# Side-chain replacements in a minibinder against a Roseovarius DUF6455 protein

The target is a DUF6455 domain-containing protein from Roseovarius.

Target sequence: MPDVTPLGHPRHHYWLVQGMARATGLDLPGAVREGRLGLHDWADIVHHCRSCAGAGWCDQWLAGDPHVTSPPRTCRNRAALAALKIEQELAKA

Starting binder sequence: SREDKEKIMKELKSIVYLAMEDPEKAKEELEKTIKKYPGLAGTGAVATARNVVETLLAEYKAAAAS

The predicted pose of the binder on its target:
């Protein structure tokens, strides 16, 4: 079964997701360490990122080292990353 | 309280997902949630949820006007 609609490379999107987390102030390694991000949730996030047609735009945007409150509207993981940020902020409160 | 943090966390998470589909309803739910937990209104969690809801709502209104 040949792949008609190929997903992006996992390694590339792994980096994009981590860059997006950094840009929004999300401590992704901390979420993993504290059990707030399980293996299934992580796999879903990476998969959604791999399905995104805007990887090139995302690459360039992240290269500028942006700082935002929440992911941009074009990010397929906007809600998921915001949910993790919400958990992080309440753990600090 | 810790119980209040768990409750608002679940509500705010639901709200950010709702905003992706119905930002006007998400705004209503956000305001209700903030009123339920006034001691947590100043947290970064509420700020994050508000930012998601308000930016999507602004985009929704702009699209409807054009």
């Amino acid at each position: 079964m040949p792949d008609v609609t190929p997903l992006g490379h996992p390694r590339h999107h792994y980096w994009l997701v981590q860059g997006m987390a950094r840009a929004t102030g999300l401590d992704l390694p901390g979420a993993v360490r504290e059990g707030r991000l399980g293996l299934h949730d992580w796999a879903d996030i990476v998969h959604h990122c791999r399905s995104c047609a805007g990887a090139g735009w995302c690459d360039q945007w992240l290269a500028g080292d942006p700082h935002v409150t929440s992911p941009p509207r074009t990010c397929r993981n906007r809600a998921a990353l915001a949910a993790l940020k919400i958990e992080q902020e309440l753990a600090k409160a | 309280s810790r119980e209040d943090k768990e409750k608002i966390m679940k509500e705010l998470k639901s709200i950010v997902y709702l905003a992706m589909e119905d930002p006007e309803k998400a705004k209503e739910e956000l305001e209700k949630t903030i009123k339920k937990y006034p001691g947590l209104a100043g947290t970064g969690a509420v700020a994050t949820a508000r930012n998601v809801v308000e930016t999507l709502l602004a985009e929704y209104k702009a699209a409807a006007a054009s």

Every structure described here, like every gain, loss or lack of change, is computed rather than measured.

## 1. Y17->L/A45->D

In the starting design, the initial baseline, binder Y17 on helix 1 rests against target A79, and binder A45 on helix 3 meets target I86 and L90. Replacing them with leucine and aspartate is predicted to diminish binding greatly. The candidate cannot be placed reliably on the target, so its contacts are unknown. A charge facing I86 and L90 is a plausible cause, although neither replacement is isolated.

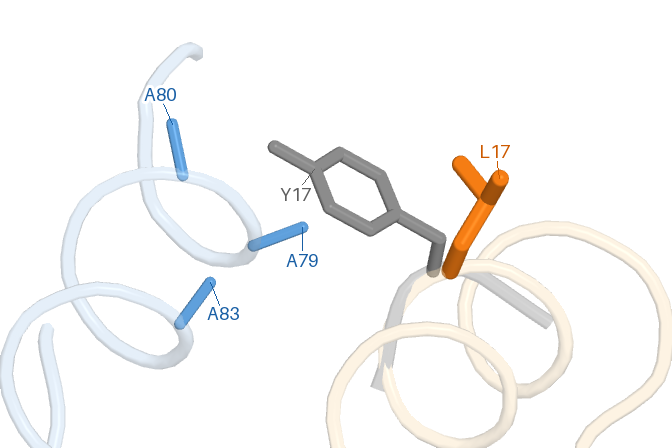
Y17->L laid onto the baseline pose near target A79, A80 and A83, with the old side chain gray, the new one orange and target residues blue. Each close-up shows one of several predicted models, with close polar atoms joined by dashes; the text goes by what most predictions agree on, which may be fewer bonds.

## 2. V16->R/A45->S

Binder V16, which touches target A82 and I86 from helix 1, becomes arginine, while A45, against target I86 and L90, becomes serine. This candidate ranks far lower than the baseline. Again no trustworthy pose emerges. Both replacements bring polar groups to a nonpolar face of the target helix, and either could be responsible.

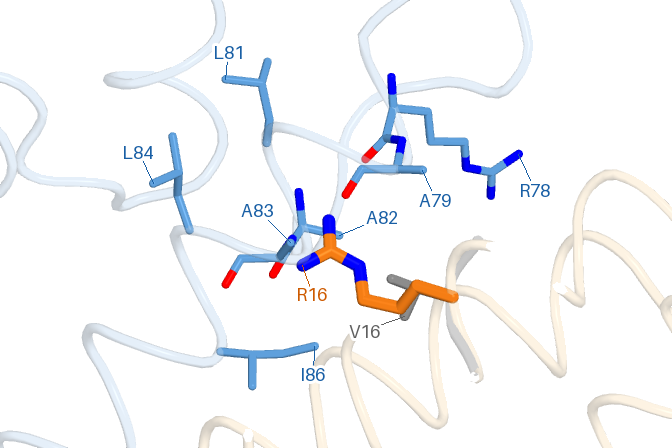
V16->R laid onto the baseline pose, near target A79, A82, A83 and I86.

## 3. I8->F/T48->K

Phenylalanine replaces binder I8, a helix 1 neighbour of target L90, and lysine replaces T48, which meets target A82, K85 and I86 from helix 3. The pair ranks lower. Both new residues keep those partners, and K48 adds hydrogen bonds to target S70 and the T69 backbone. However, binder V16 shifts from target A82 to A79, and binder N51 and L56 lose their packing against target T69 and R78, respectively. The added bulk may unsettle the surrounding fit.

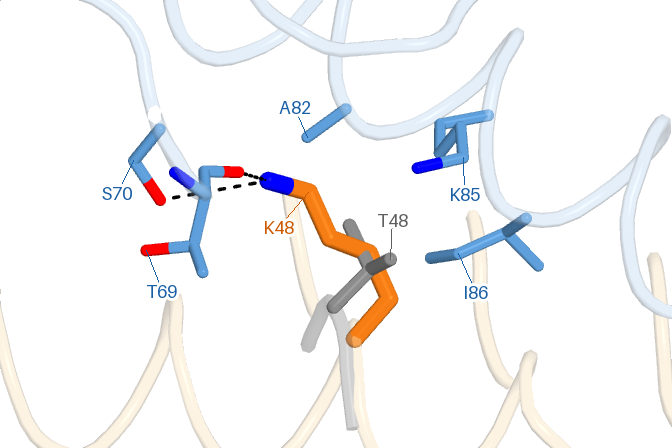
T48->K with target T69, S70, A82, K85 and I86.

## 4. T48->S

Binder T48, lying against target A82, K85 and I86, now changes alone, to serine. The replacement is predicted to diminish binding. S48 only grazes the target, and binder V16 loses target A82. Since serine keeps the hydroxyl, threonine's methyl group probably supplies useful packing.

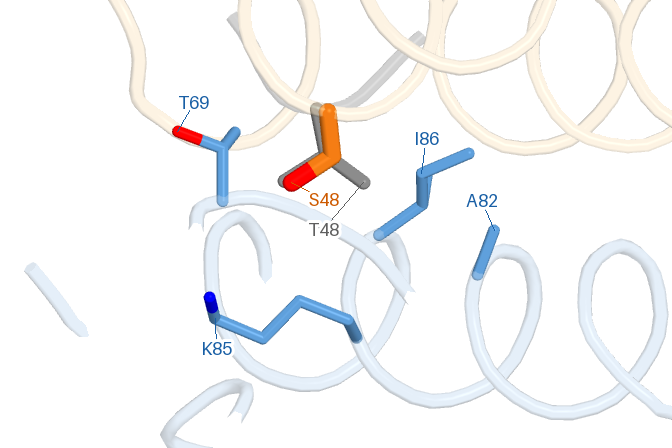
T48->S with target T69, A82, K85 and I86.

## 5. M20->E

Binder M20 on helix 1, which only brushes target R78 and A79, becomes glutamate. The candidate ranks higher and becomes the baseline. E20 forms a salt bridge with R78 and packs against A79. The likely gain comes from giving a positively charged target residue an acidic partner.

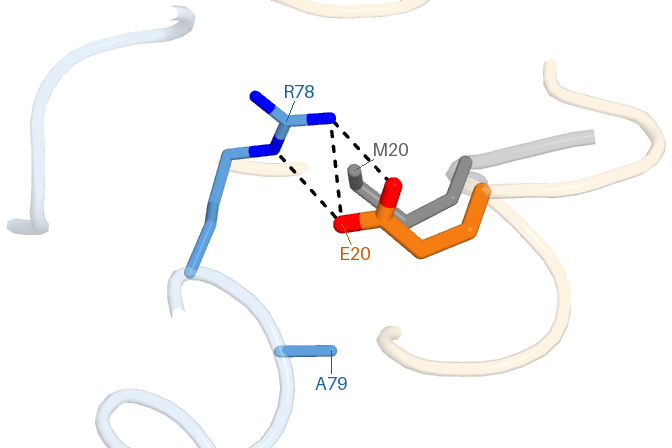
M20->E beside target R78 and A79.

## 6. N51->D/V52->F

On helix 3, aspartate replaces binder N51, which touches target T69 and S70 and hydrogen-bonds to the latter. Phenylalanine replaces V52, which scarcely reaches target S70 and A82. Together they are predicted to boost binding, and both are carried forward.

D51 keeps the hydrogen bond and adds one to the S70 backbone. F52 lies against target S70, R78, A79 and A82, and its own backbone bonds to S70, although binder V16 loses target I86. The ring appears to fill space that valine leaves empty, but this candidate cannot apportion the credit.

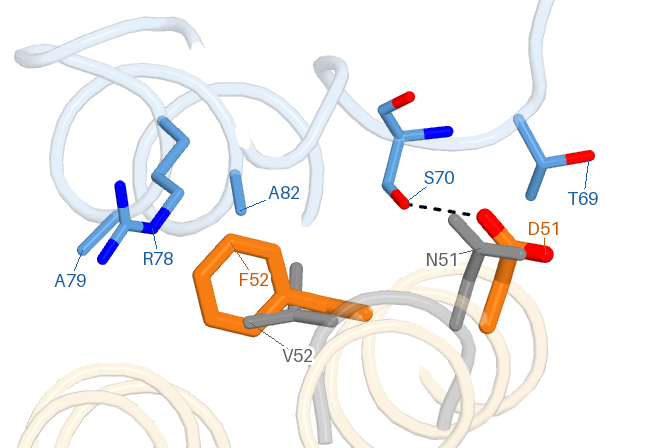
N51->D/V52->F with target T69, S70, R78, A79 and A82.

## 7. L12->K/G44->V

Binder L12 on helix 1, in contact with target I86, becomes lysine, and G44 on helix 3, just within reach of target E89, becomes valine. Predicted binding diminishes sharply. K12 still meets I86 and V44 packs against E89. Among other shifts, binder A45 moves from target I86 to E89, and binder D51 loses its bond to the target S70 backbone. Burying a charge beside I86 may be costly, or valine may displace helix 3.

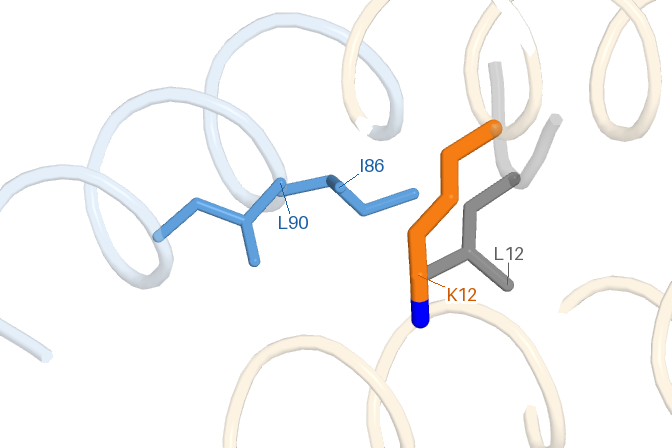
L12->K near target I86 and L90.

## 8. I8->L/A45->L

Leucine replaces both binder I8, which touches target L90, and A45, which touches target I86 and L90. The result ranks lower than the baseline. L8 has no lasting contact, whereas L45 keeps its partners and also reaches target E89. Lost packing at position 8 and crowding at position 45 are both possible explanations.

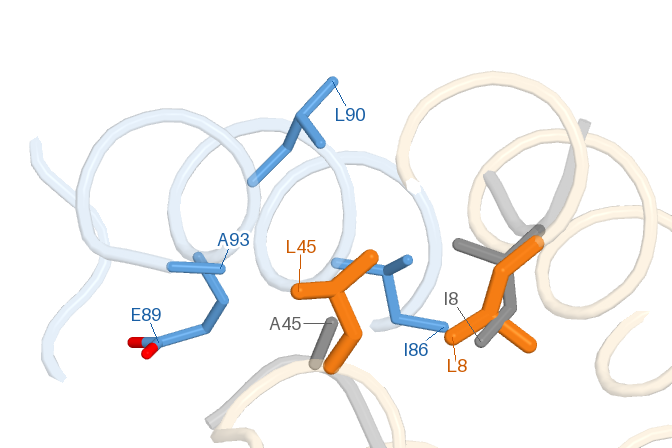
I8->L/A45->L with target I86, E89, L90 and A93.

## 9. T55->N

Binder T55 on helix 3, which in this baseline only skims target R73, becomes asparagine. The ranking is essentially unchanged, and threonine stays. N55 makes a similarly faint contact with target S70, suggesting that neither side chain contributes much here.

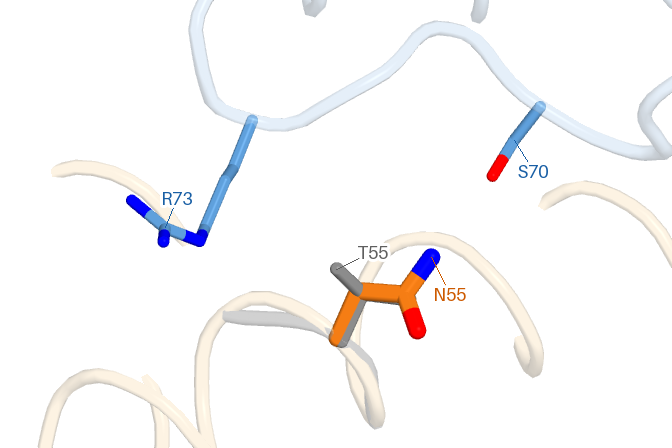
T55->N near target S70 and R73.

## 10. E20->A

Alanine replaces binder E20, which pairs with target R78 and rests on A79. This is predicted to diminish binding. A20 hardly reaches R78, and new contacts from binder V16 to target A83 and I86 do not compensate. The salt bridge therefore seems to be glutamate's main contribution.

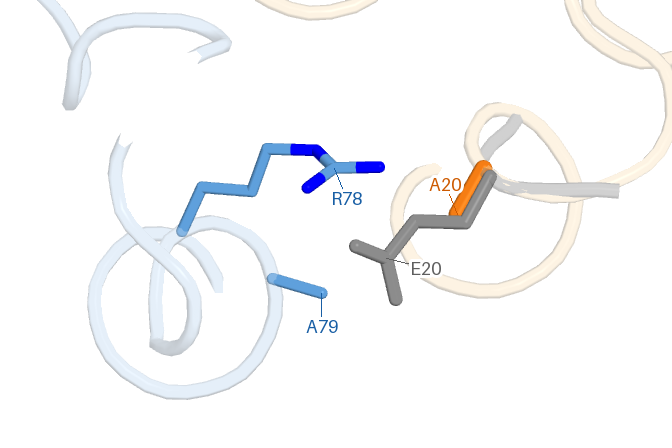
E20->A beside target R78 and A79.

## 11. K5->M

Binder K5 on helix 1 touches the target's last residue, A93, and hydrogen-bonds to its backbone. With methionine in its place, the candidate ranks about level, and the baseline stands. M5 retains the packing without the hydrogen bond, which may be worth little at a chain end, where mobility is common.

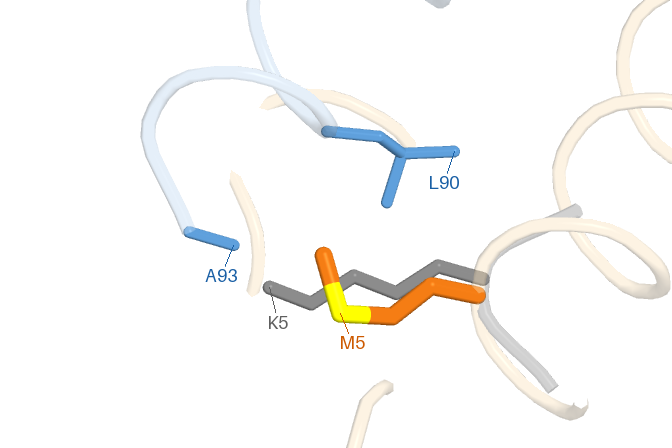
K5->M near target L90 and A93.

## 12. Y17->V

Valine replaces binder Y17, which leans on target A79. Predicted binding stays about the same, and tyrosine is kept. V17 makes no consistent contact, so the ring appears dispensable. This also points toward A45->D as the larger problem in candidate 1, though leucine at position 17 is untested alone.

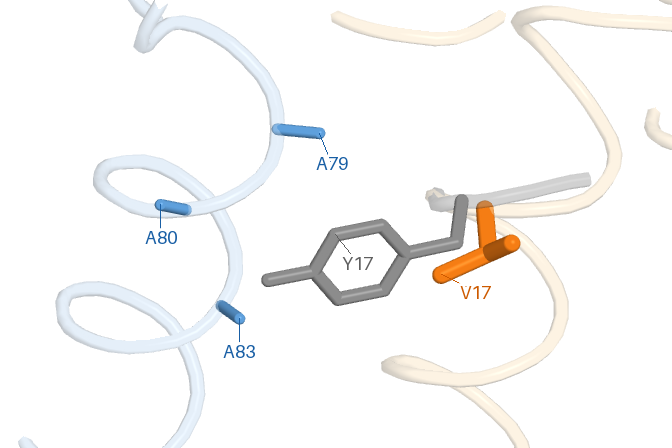
Y17->V with target A79, A80 and A83.

## 13. L56->A

Binder L56 on helix 3, which lies against target R78, is shortened to alanine. The replacement is predicted to boost binding and joins the baseline. A56 itself only brushes target R73, but binder E20 now forms a salt bridge with R73 as well as R78, and binder T55 packs against R73. Removing bulk probably lets these arginines settle around the glutamate.

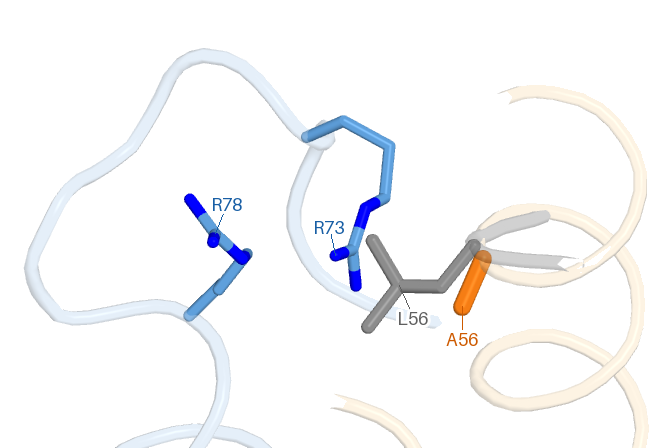
L56->A beside target R73 and R78.

## 14. K5->L

Leucine takes the place of binder K5, which touches and hydrogen-bonds to target A93. The ranking holds steady, and the baseline is retained. L5 makes only glancing contact with target L90 and A93, so even the packing at this position seems to matter little.

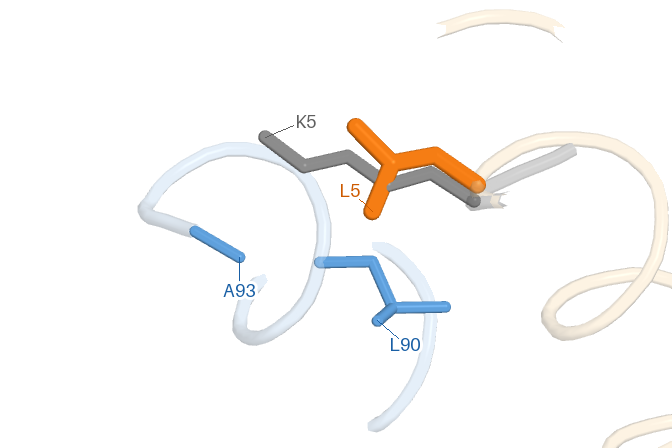
K5->L near target L90 and A93.

## 15. E20->L

Binder E20, now paired with target R73 and R78, becomes leucine. The candidate ranks lower. L20 rests against target A79 but cannot form salt bridges. Methionine, alanine and leucine have each ranked below glutamate, which suggests that charge matters more than nonpolar bulk here.

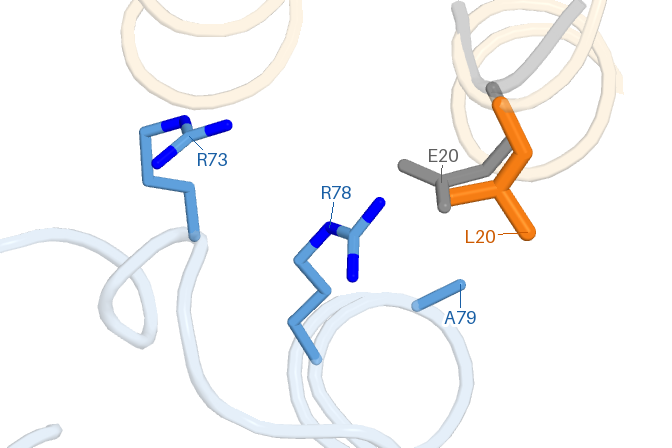
E20->L with target R73, R78 and A79.

## 16. A49->V

Valine replaces binder A49, a helix 3 residue in marginal contact with target I86. The predicted effect is neutral, so alanine remains. V49 packs against I86, but binder A45 and T48 lose that residue, and T48 also loses target A82. The gain and the losses plausibly cancel.

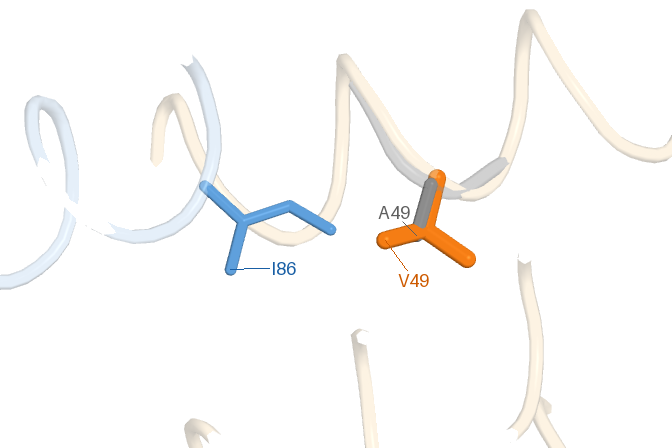
A49->V beside target I86.

## 17. F52->V

Binder F52, which spans target S70, R78, A79 and A82, returns to valine while binder D51 stays. This candidate ranks far lower. V52 only grazes S70, R78 and A82, the backbone hydrogen bond disappears, and binder E20 loses its salt bridge with R78. The reversal isolates the value of phenylalanine in this baseline: it probably both fills space and positions R78.

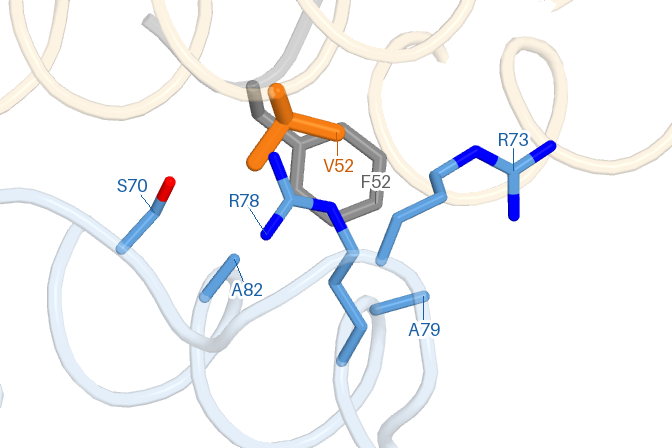
F52->V with target S70, R73, R78, A79 and A82.

## 18. A45->I

Isoleucine replaces binder A45, next to target I86 and L90. Binding is predicted to diminish. I45 keeps L90 but trades I86 for target E89, while binder I8 loses L90 and binder V16 and T48 lose target A82. A large side chain may wedge the helices apart, which would also fit the leucine in candidate 8.

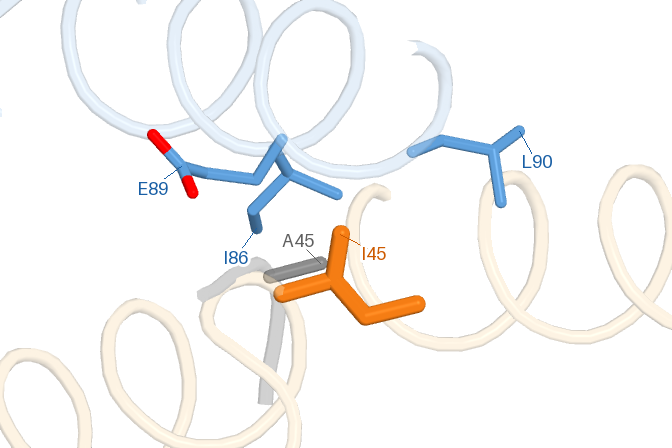
A45->I with target I86, E89 and L90.

## 19. K5->A

Binder K5, with its packing and hydrogen bond to target A93, is cut back to alanine. The candidate ranks alongside the baseline and is not adopted. A5 makes only faint contact with target L90. As with methionine and leucine, giving up lysine appears to cost little.

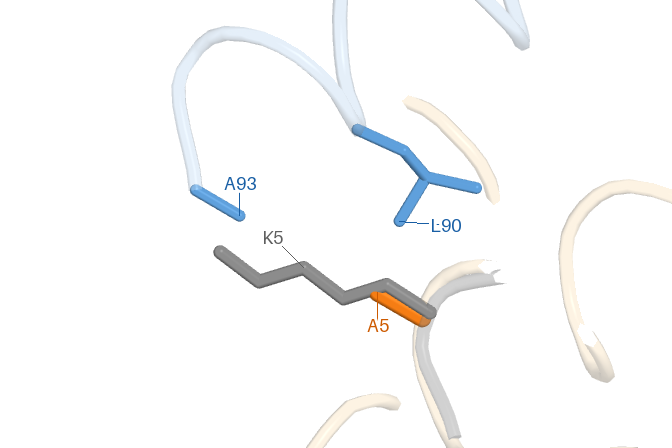
K5->A near target L90 and A93.

## What the target wants from a binder

The best design carries M20->E/N51->D/V52->F/L56->A. It ranks far higher than the starting design, and its interface is predicted with confidence.

Final binder sequence: SREDKEKIMKELKSIVYLAEEDPEKAKEELEKTIKKYPGLAGTGAVATARDFVETALAEYKAAAAS

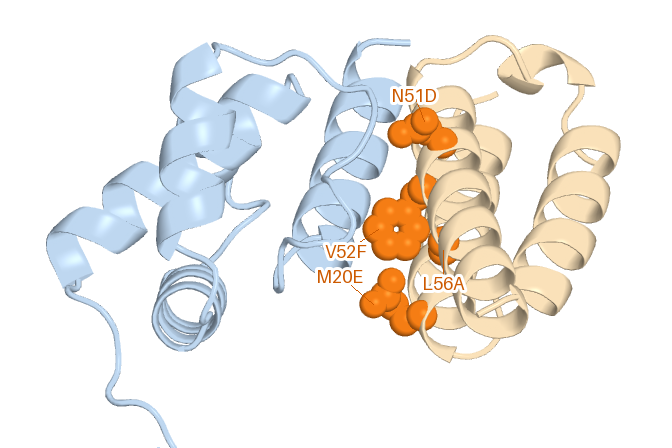
The final complex, with the target pale blue, the binder pale orange and the side chains that differ from the start as orange spheres.

Around target S70, R73 and R78, the predictions favor phenylalanine at binder position 52, acidic glutamate at 20 and small alanine at 56. These seem to cooperate, since the salt bridges of E20 change with both of the other positions. Binder E59 also pairs with target R73 but is never varied. Binder D51 hydrogen-bonds to target S70, though its advantage over asparagine is not established.

Along the target helix, A82, I86 and L90 offer a nonpolar surface where the predictions favor a close fit, with alanine at binder position 45 and threonine at 48. Binder I8, L12 and V16 are best left nonpolar, with the caveat that each is replaced only alongside another residue. Binder M9 and K13, the latter paired with target E87, also make contacts but remain untested. Binder positions 5, 17, 49 and 55 tolerate the single replacements tried.

The predictions argue against shrinking binder F52 or T48, removing the charge at position 20, or enlarging position 45. Less directly, they also disfavor charged side chains facing target I86 and L90. An added contact is best judged together with what the neighbouring residues gain or lose.